# Minibinder mutations against a Propionibacteriaceae response regulator

The target is a response regulator transcription factor from Propionibacteriaceae.

Target sequence: MIRVAICDDDRLLLHGLEAALRGDPELDVVAAVTSGEAALDVEAPVDVWLMDVRLPGMTGVQVAAAMHAAGSPSKVLMMTAFDTGEVLNALEVGVGGFVYKDSNLVNIAAALKAVHAGYNVGNKVVADTLTRHLDRLAILDPERAERVAPNKVDRQLLEHVLRGGSVREMAADVRLTRSGVHKRLKKIFQRAGVVNQRALTAWLHGSGESG

Starting minibinder: SNDIDLYPIRLRDGSVLYVAKSKAPHLDIDAVFDAERQLRDRFGIPYSMPVRKFVLIEDDPDGGLIIYVILLVEAQ

This is the structural model for those sequences.
């Protein structure tokens, strides 16, 4: 069983989280506290904290930093409202990730398990930030890209392919029907000598040969 | 249910991100473990290899989630 603890100054939310997490047979809720100071005083072993970012007094990030400085082995999953812009700063402190405070409780339970298993968990803001960052850092063979996507629309479609985007997202972005996107992708695949989106992505990164 | 897209992204510093993209109604830890296993099998990443691991979640416009399980192998 994974020993979890919850820190949130909203008593109603705290009791609801505690009750929901106690319903999971893989989780053992060992503490539920209403302040960062109380969290630092918990003596029971904790594997993963579910920690509100906004707390009166010490913030959740400050609490996580204090635990780290004290040599605590506990990992921390932050709960955040929609407006936190400090994701990268919290990752530098070494938190295990973020979930939205209003997330489905099943997703929060799974995120706690993922953090315990050594994953860094990201919400929509983190995913959007990393996706854009990865697109800018990825090595793209410019001659291959130009050969298979000689115009603006095809280049936009390649951008979606590299992100693993859906045809529906592509259609909305380039203002084509889903059928029109499929037709363009088929020509792009033919130019690259590949059979699908996955093979095109590998080929554009220079990791695979066309089949 | 088993529609998972596995692909690498090579970074300018020589690091590689191995990505498993899928859709699901919610996050499921067993599916996350399975995605990691599939990445390691497909790309030959032994469990002894040091990696950084991520789970990234987006809302799917069609309902549910788009989930990215990522193994980062840093350049040596």
């Amino acid at each position: 069983m994974i020993r979890v603890a919850i820190c949130d100054d909203d008593r109603l939310l705290l009791h609801g989280l505690e009750a929901a997490l106690r319903g999971d047979p893989e989780l053992d809720v060992v503490a539920a506290v209403t302040s960062g100071e109380a969290a630092l005083d918990v003596e029971a072993p904790v594997d993963v904290w579910l920690m509100d970012v906004r707390l009166p007094g010490m913030t959740g990030v400050q609490v996580a930093a204090a635990m780290h400085a004290a040599g605590s082995p506990s990992k921390v999953l932050m709960m955040t409202a929609f407006d936190t812009g400090e994701v990268l700063n919290a990752l530098e402190v070494g938190v295990g990730g973020f979930v939205y405070k209003d997330s489905n409780l099943v997703n929060i339970a799974a995120a706690l398990k993922a953090v315990h298993a050594g994953y860094n968990v990201g919400n929509k803001v983190v995913a959007d930030t990393l996706t854009r960052h990865l697109d800018r850092l990825a090595i793209l063979d410019p001659e291959r890209a130009e050969r298979v996507a000689p115009n603006k629309v095809d280049r936009q479609l390649l951008e979606h392919v590299l992100r693993g985007g859906s045809v529906r997202e592509m259609a909305a972005d380039v203002r084509l029907t889903r059928s029109g996107v499929h037709k363009r992708l088929k020509k792009i695949f033919q130019r690259a000598g590949v059979v699908n989106q996955r093979a095109l992505t590998a080929w554009l990164h220079g990791s695979g040969e066309s089949g | 249910s088993n529609d998972i897209d596995l692909y690498p992204i090579r970074l300018r510093d020589g690091s590689v991100l191995y990505v498993a993209k899928s859709k699901a109604p919610h996050l499921d830890i067993d599916a996350v473990f399975d995605a990691e296993r599939q990445l390691r099998d497909r790309f030959g990443i032994p469990y002894s290899m040091p990696v950084r691991k991520f789970v990234l979640i987006e809302d799917d416009p069609d309902g549910g989630l788009i989930i990215y399980v990522i193994l980062l192998v840093e350049a040596q």

All structures and outcomes below are computed predictions, and none has been tested experimentally.

## 1. F33L and Q38R

Mutant F33L/Q38R, modelled against the target, shows essentially unchanged affinity. In binder helix 1, Phe33 packs against target Ala117 and Tyr119, which the smaller leucine only grazes. Neither residue at position 38 makes steady contact. New contacts elsewhere, including a hydrogen bond from binder Tyr7 to the target Leu140 backbone, may compensate. The starting design remains the current lead.

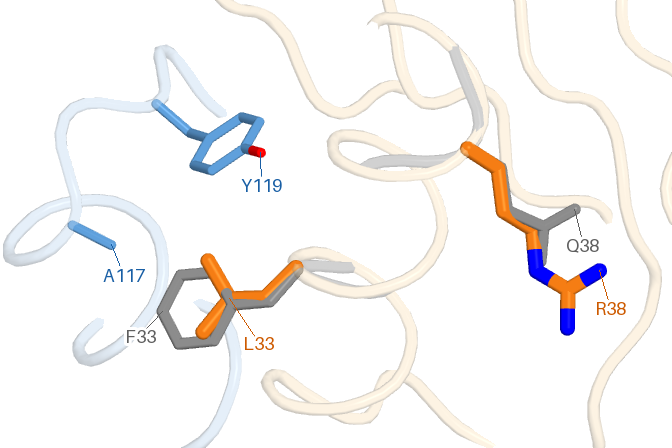
F33L and Q38R near target Ala117 and Tyr119, with the old binder overlaid on the new pose (old side chains gray, new orange, target residues blue). Each close-up shows one of several predicted models, with close polar atoms joined by dashes; some don't hold up in repeat predictions, and the text doesn't count them.

## 2. L17S and K21H

Per the model, L17S with K21H probably enhances recognition of the target. Both lie in binder strand 2. Serine gives up Leu17's packing on target Leu134, and position 21 makes no steady contact before or after. The binder shifts, and its Glu58 gains a hydrogen bond to the target Lys124 backbone, which may contribute. Neither mutation can be credited alone, and together they become the current lead.

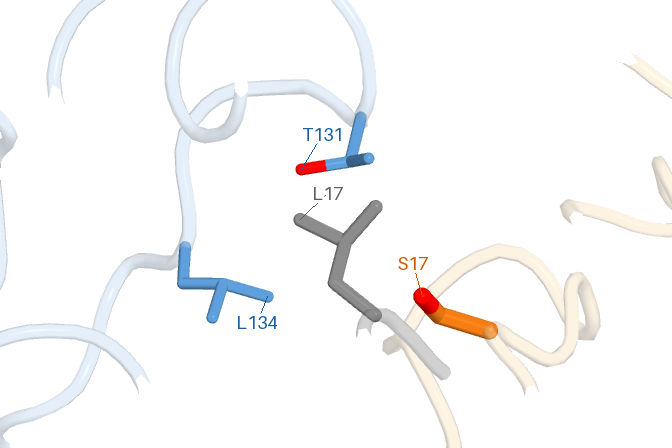
L17S near target Thr131 and Leu134.

## 3. D5Y and E36M

Following D5Y and E36M, predicted binding is reduced. Binder Tyr5, in strand 1, adds a hydrogen bond to target Asn196 and packs on Arg198 and Ala199. In helix 1, methionine touches target Tyr119 but cannot reproduce Glu36's hydrogen bond, a loss that may outweigh the additions.

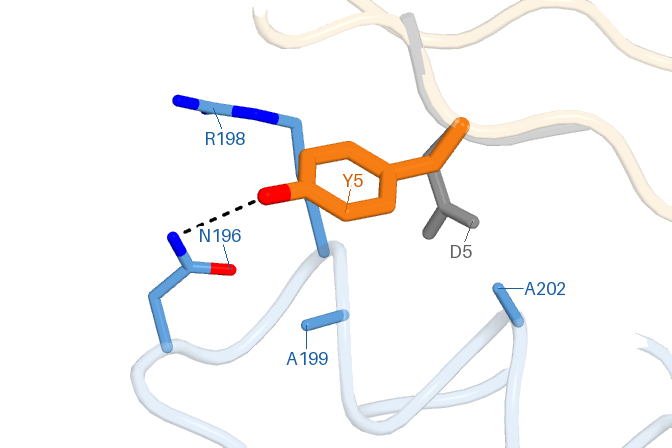
D5Y near target Asn196, Arg198, Ala199 and Ala202, with the old binder overlaid on the new pose.

## 4. S17L and F33L

Mutant S17L/F33L shows a computed loss in affinity. The restored binder Leu17 finds no steady partner, while Leu33 loses target Ala117 and scarcely reaches Tyr119. Thinner packing is a possible cause, but F33L was tolerated in mutant 1, so the reversal at position 17 may also matter.

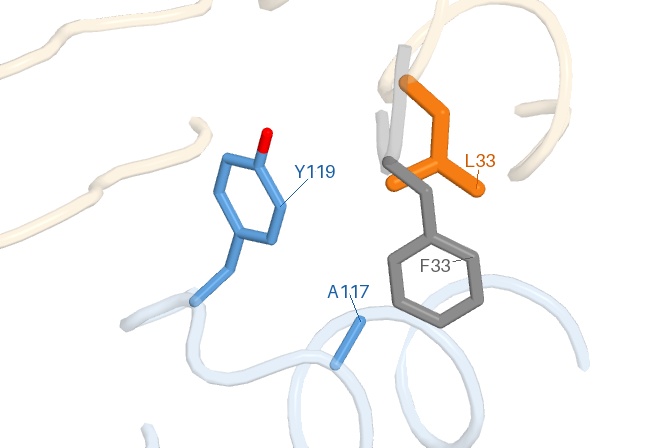
F33L near target Ala117 and Tyr119.

## 5. L56M

The model suggests that L56M impairs recognition. Binder Leu56 sits in strand 3, which pairs with a target strand, and packs on target Asn123 and Ala127. Methionine keeps Ala127 but trades Asn123 for Gly122. Hydrogen bonds from binder Lys53 to target Asn120 and binder Glu58 to target Lys124 also disappear, suggesting a less favorable seating of the strand.

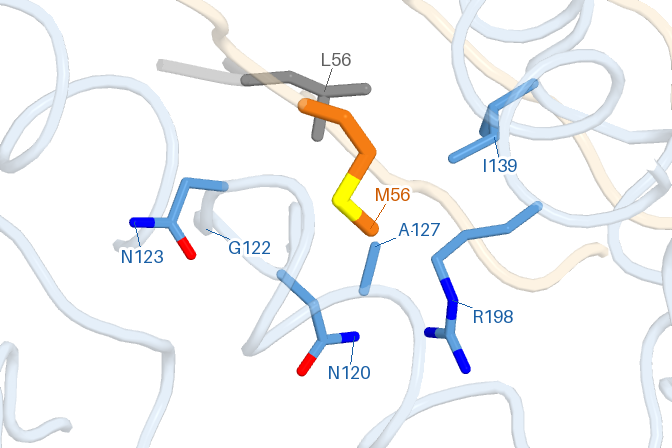
L56M near target Asn120, Gly122, Asn123 and Ala127.

## 6. L27E

Following L27E, predicted binding is sharply reduced. Leu27, in a binder loop, packs on target Asn107, Ala110 and Ala111 and hydrogen-bonds to Asn107 through its backbone. The mutant cannot be placed reliably on the target, so its contacts are unknown. A carboxylate is probably costly to bury against this alanine-rich helix.

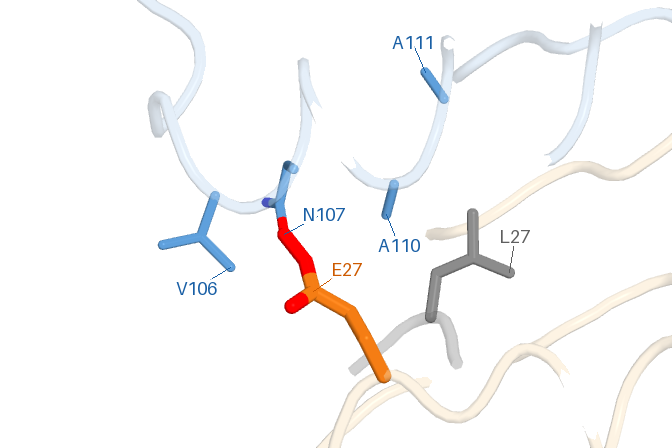
L27E near target Val106, Asn107, Ala110 and Ala111.

## 7. L11H and D28L

Mutant L11H/D28L loses modelled affinity. In binder strand 1, His11 keeps the leucine's contact with target Leu134 and adds Leu137. Loop residue Leu28, like the aspartate, only skims the target. These local changes explain little, but the shifted binder loses the same Lys53 and Glu58 hydrogen bonds as mutant 5, along with packing on target Asn123.

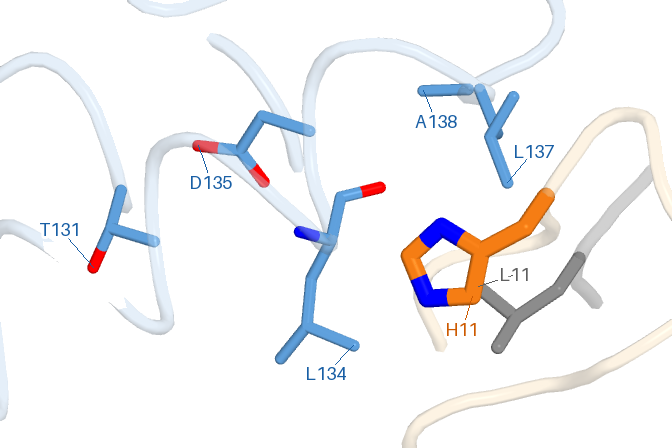
L11H near target Thr131, Leu134 and Leu137.

## 8. K53L

Per the model, K53L probably weakens recognition. Leucine preserves this strand 3 residue's backbone bonds to target Asn120 and its packing on Tyr119, and also touches Gly118. The contacts do not explain the decline, although lysine's charge or flexibility may matter.

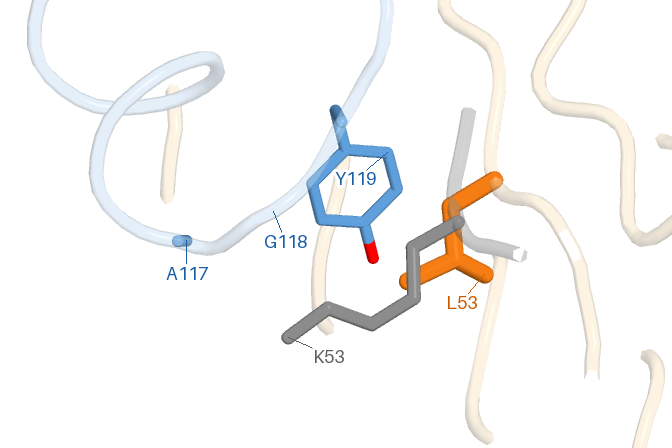
K53L near target Ala117, Gly118 and Tyr119.

## 9. E36W and Y68S

With E36W and Y68S, predicted binding falls steeply. Bulky Trp36 replaces the binder's hydrogen bond to target Tyr119 with packing, echoing Met36. Position 68, in strand 4, makes no steady target contact either way, though removing its ring could disturb the binder's fold. A new salt bridge between binder Asp5 and target Arg198 does not rescue the pair.

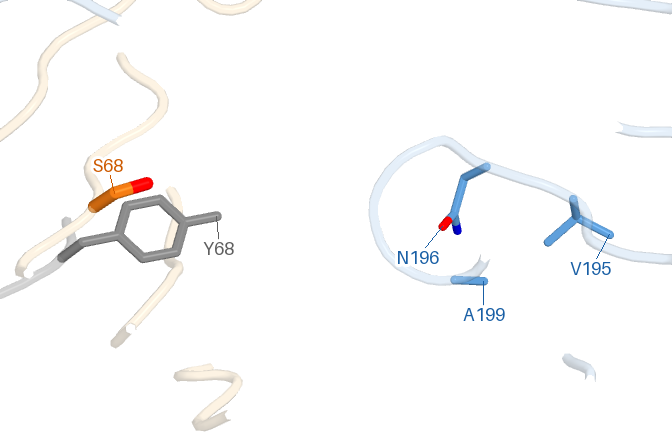
Y68S near target Val195, Asn196 and Ala199.

## 10. F54W

Mutant F54W shows little change in computed affinity. Both rings pack from binder strand 3 onto target Asn120 and Leu130, so there appears to be room for a larger aromatic. Binder Arg12 gains backbone pairing with target Leu137, while binder Glu58 loses its bond to target Lys124. The mutation is not carried forward.

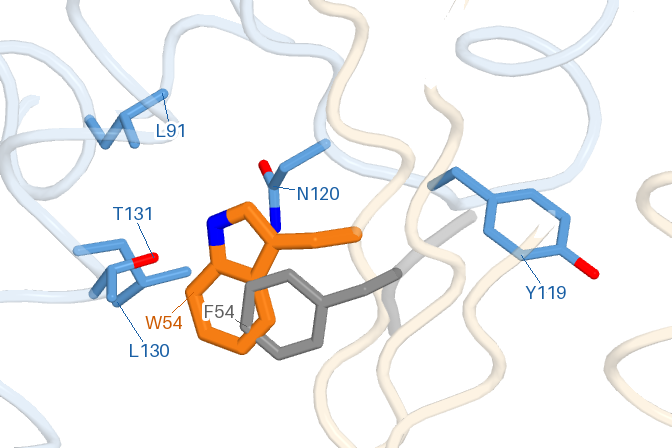
F54W near target Tyr119, Asn120, Leu130 and Thr131.

## 11. L27Y

The model indicates that L27Y severely impairs recognition. Binder Tyr27 still packs on target Asn107, Ala110 and Ala111, but the backbone hydrogen bond to Asn107 is gone. Taken with L27E, this suggests a site suited to a compact, nonpolar side chain.

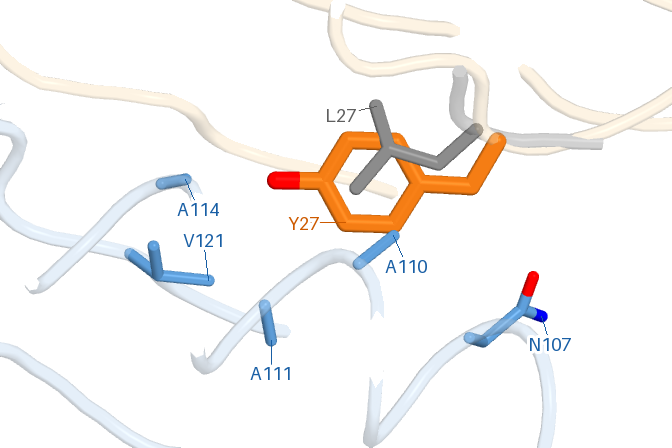
L27Y near target Asn107, Ala110 and Ala111.

## 12. D13N and R52K

Following D13N and R52K, predicted binding declines. Binder loop position 13 has no steady partner in either form. In strand 3, Arg52 hydrogen-bonds to the target Leu130 backbone, whereas lysine makes no lasting contact. Arginine's reach and guanidinium group may therefore matter more than charge alone.

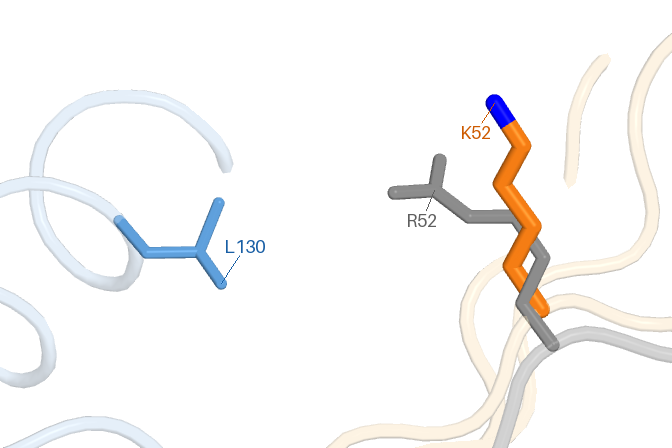
R52K near target Leu130.

## 13. K53A and L56M

Mutant K53A/L56M shows a large predicted loss in affinity. Binder Ala53 retains strand pairing with target Asn120 but loses an additional hydrogen bond to it. Met56 spreads across target Gly122, Val126, Ala127 and Leu130, again missing Asn123. The decline exceeds that of L56M alone, suggesting that shortening Lys53 adds a cost.

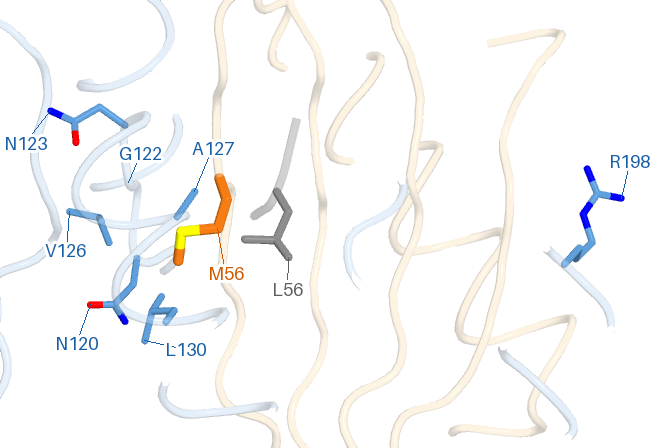
L56M near target Gly122, Val126, Ala127 and Leu130.

## 14. F33S and F54K

Per the model, F33S with F54K probably impairs recognition. Both remove aromatic packing from the binder. Ser33 loses target Ala117 and hardly meets Tyr119, while Lys54 loses target Leu130 and only brushes Tyr119 and Asn120. New backbone pairing with target Leu137 and Ile139 apparently fails to compensate.

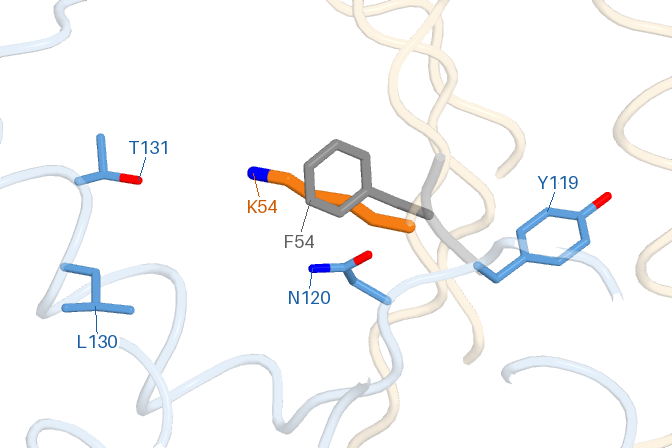
F54K near target Tyr119, Asn120, Leu130 and Thr131.

## 15. R52M and V55N

After R52M and V55N, both in binder strand 3, modelled binding is weaker. Met52, like Lys52, loses the hydrogen bond to target Leu130. Asn55 keeps valine's packing on target Tyr119 and backbone pairing with Asn120 and Gly122, but asparagine generally favors strands less. Either mutation could be responsible.

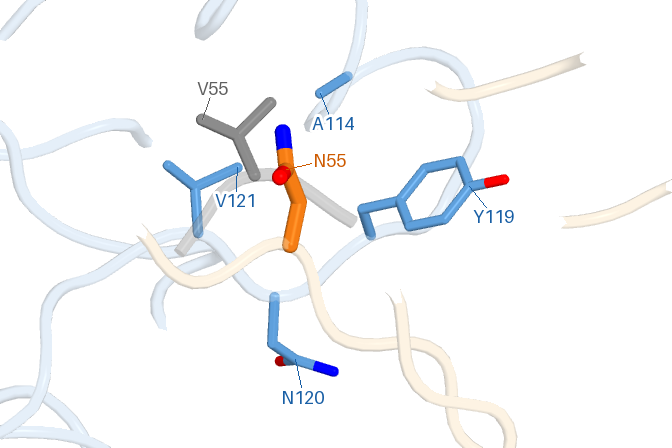
V55N near target Ala114, Tyr119, Asn120 and Val121.

## 16. S15Y and L56K

Mutant S15Y/L56K shows a steep drop in computed affinity. Position 15, in binder strand 2, makes no steady contact before or after. Lys56 keeps only target Ala127, and the binder's Lys53 and Glu58 lose hydrogen bonds as in mutant 5. Positive charge near target Lys124 may be unfavorable, though the pair is not separated.

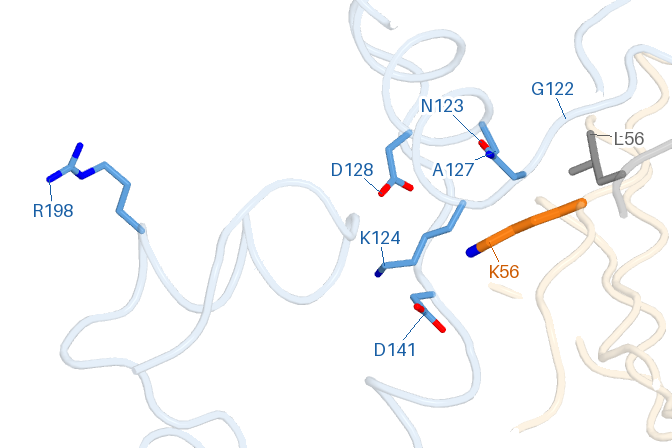
L56K near target Asn123, Lys124, Ala127 and Asp128.

## 17. L56Q

The model suggests that L56Q enhances recognition. Binder Gln56 keeps target Asn123 and Ala127 and adds packing on Lys124. Binder Glu58 retains its hydrogen bond, although Lys53 loses one to target Asn120. A neutral amide may suit this partly polar surface better than leucine, methionine or lysine. This mutant becomes the current lead.

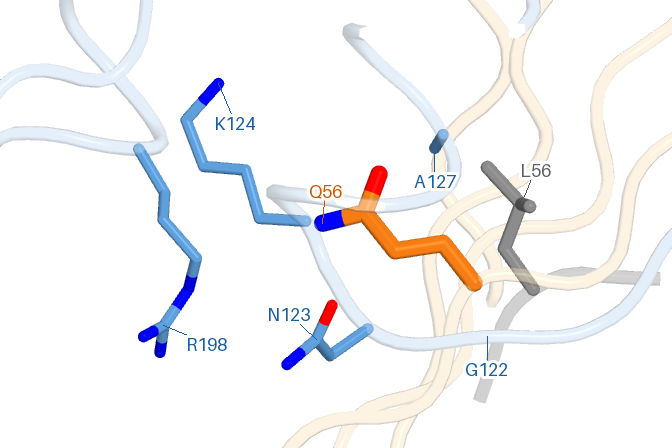
L56Q near target Gly122, Asn123, Lys124 and Ala127.

## Final design and target preferences

The best design carries L17S, K21H and L56Q and is predicted to bind far better than the starting design, with a confidently modelled interface in which binder His21 also packs on target Arg198.

Final minibinder: SNDIDLYPIRLRDGSVSYVAHSKAPHLDIDAVFDAERQLRDRFGIPYSMPVRKFVQIEDDPDGGLIIYVILLVEAQ

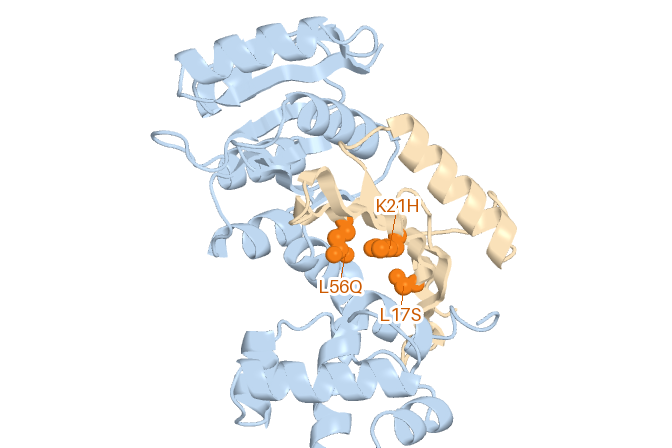
The final complex, with the target pale blue, the binder pale orange and side chains that differ from the start as orange spheres.

The predictions favor a binder strand whose residues 53, 55 and 57 pair with the backbone of target Asn120 and Gly122. Along it, they favor binder Arg52 bonding to target Leu130, lysine at 53, an aromatic at 54 against target Leu130, and glutamine at 56 against target Asn123, Lys124 and Ala127. Binder Glu58's bond to the target Lys124 backbone accompanies both improvements but does not guarantee one.

Beside the strand, the model favors compact, nonpolar binder Leu27 against target Ala110 and Ala111. Target Tyr119 appears best served by hydrophobic packing from binder positions 32, 33 and 55 and a hydrogen bond from Glu36.

Charge or a bulky ring at binder position 27, leucine at 53 and methionine at 56 are disfavored. So, on the less certain evidence of paired mutations, are replacing Glu36 or Arg52, shortening Lys53, and placing lysine at 54 or 56. Extra peripheral contacts generally do not make up for disturbing these positions.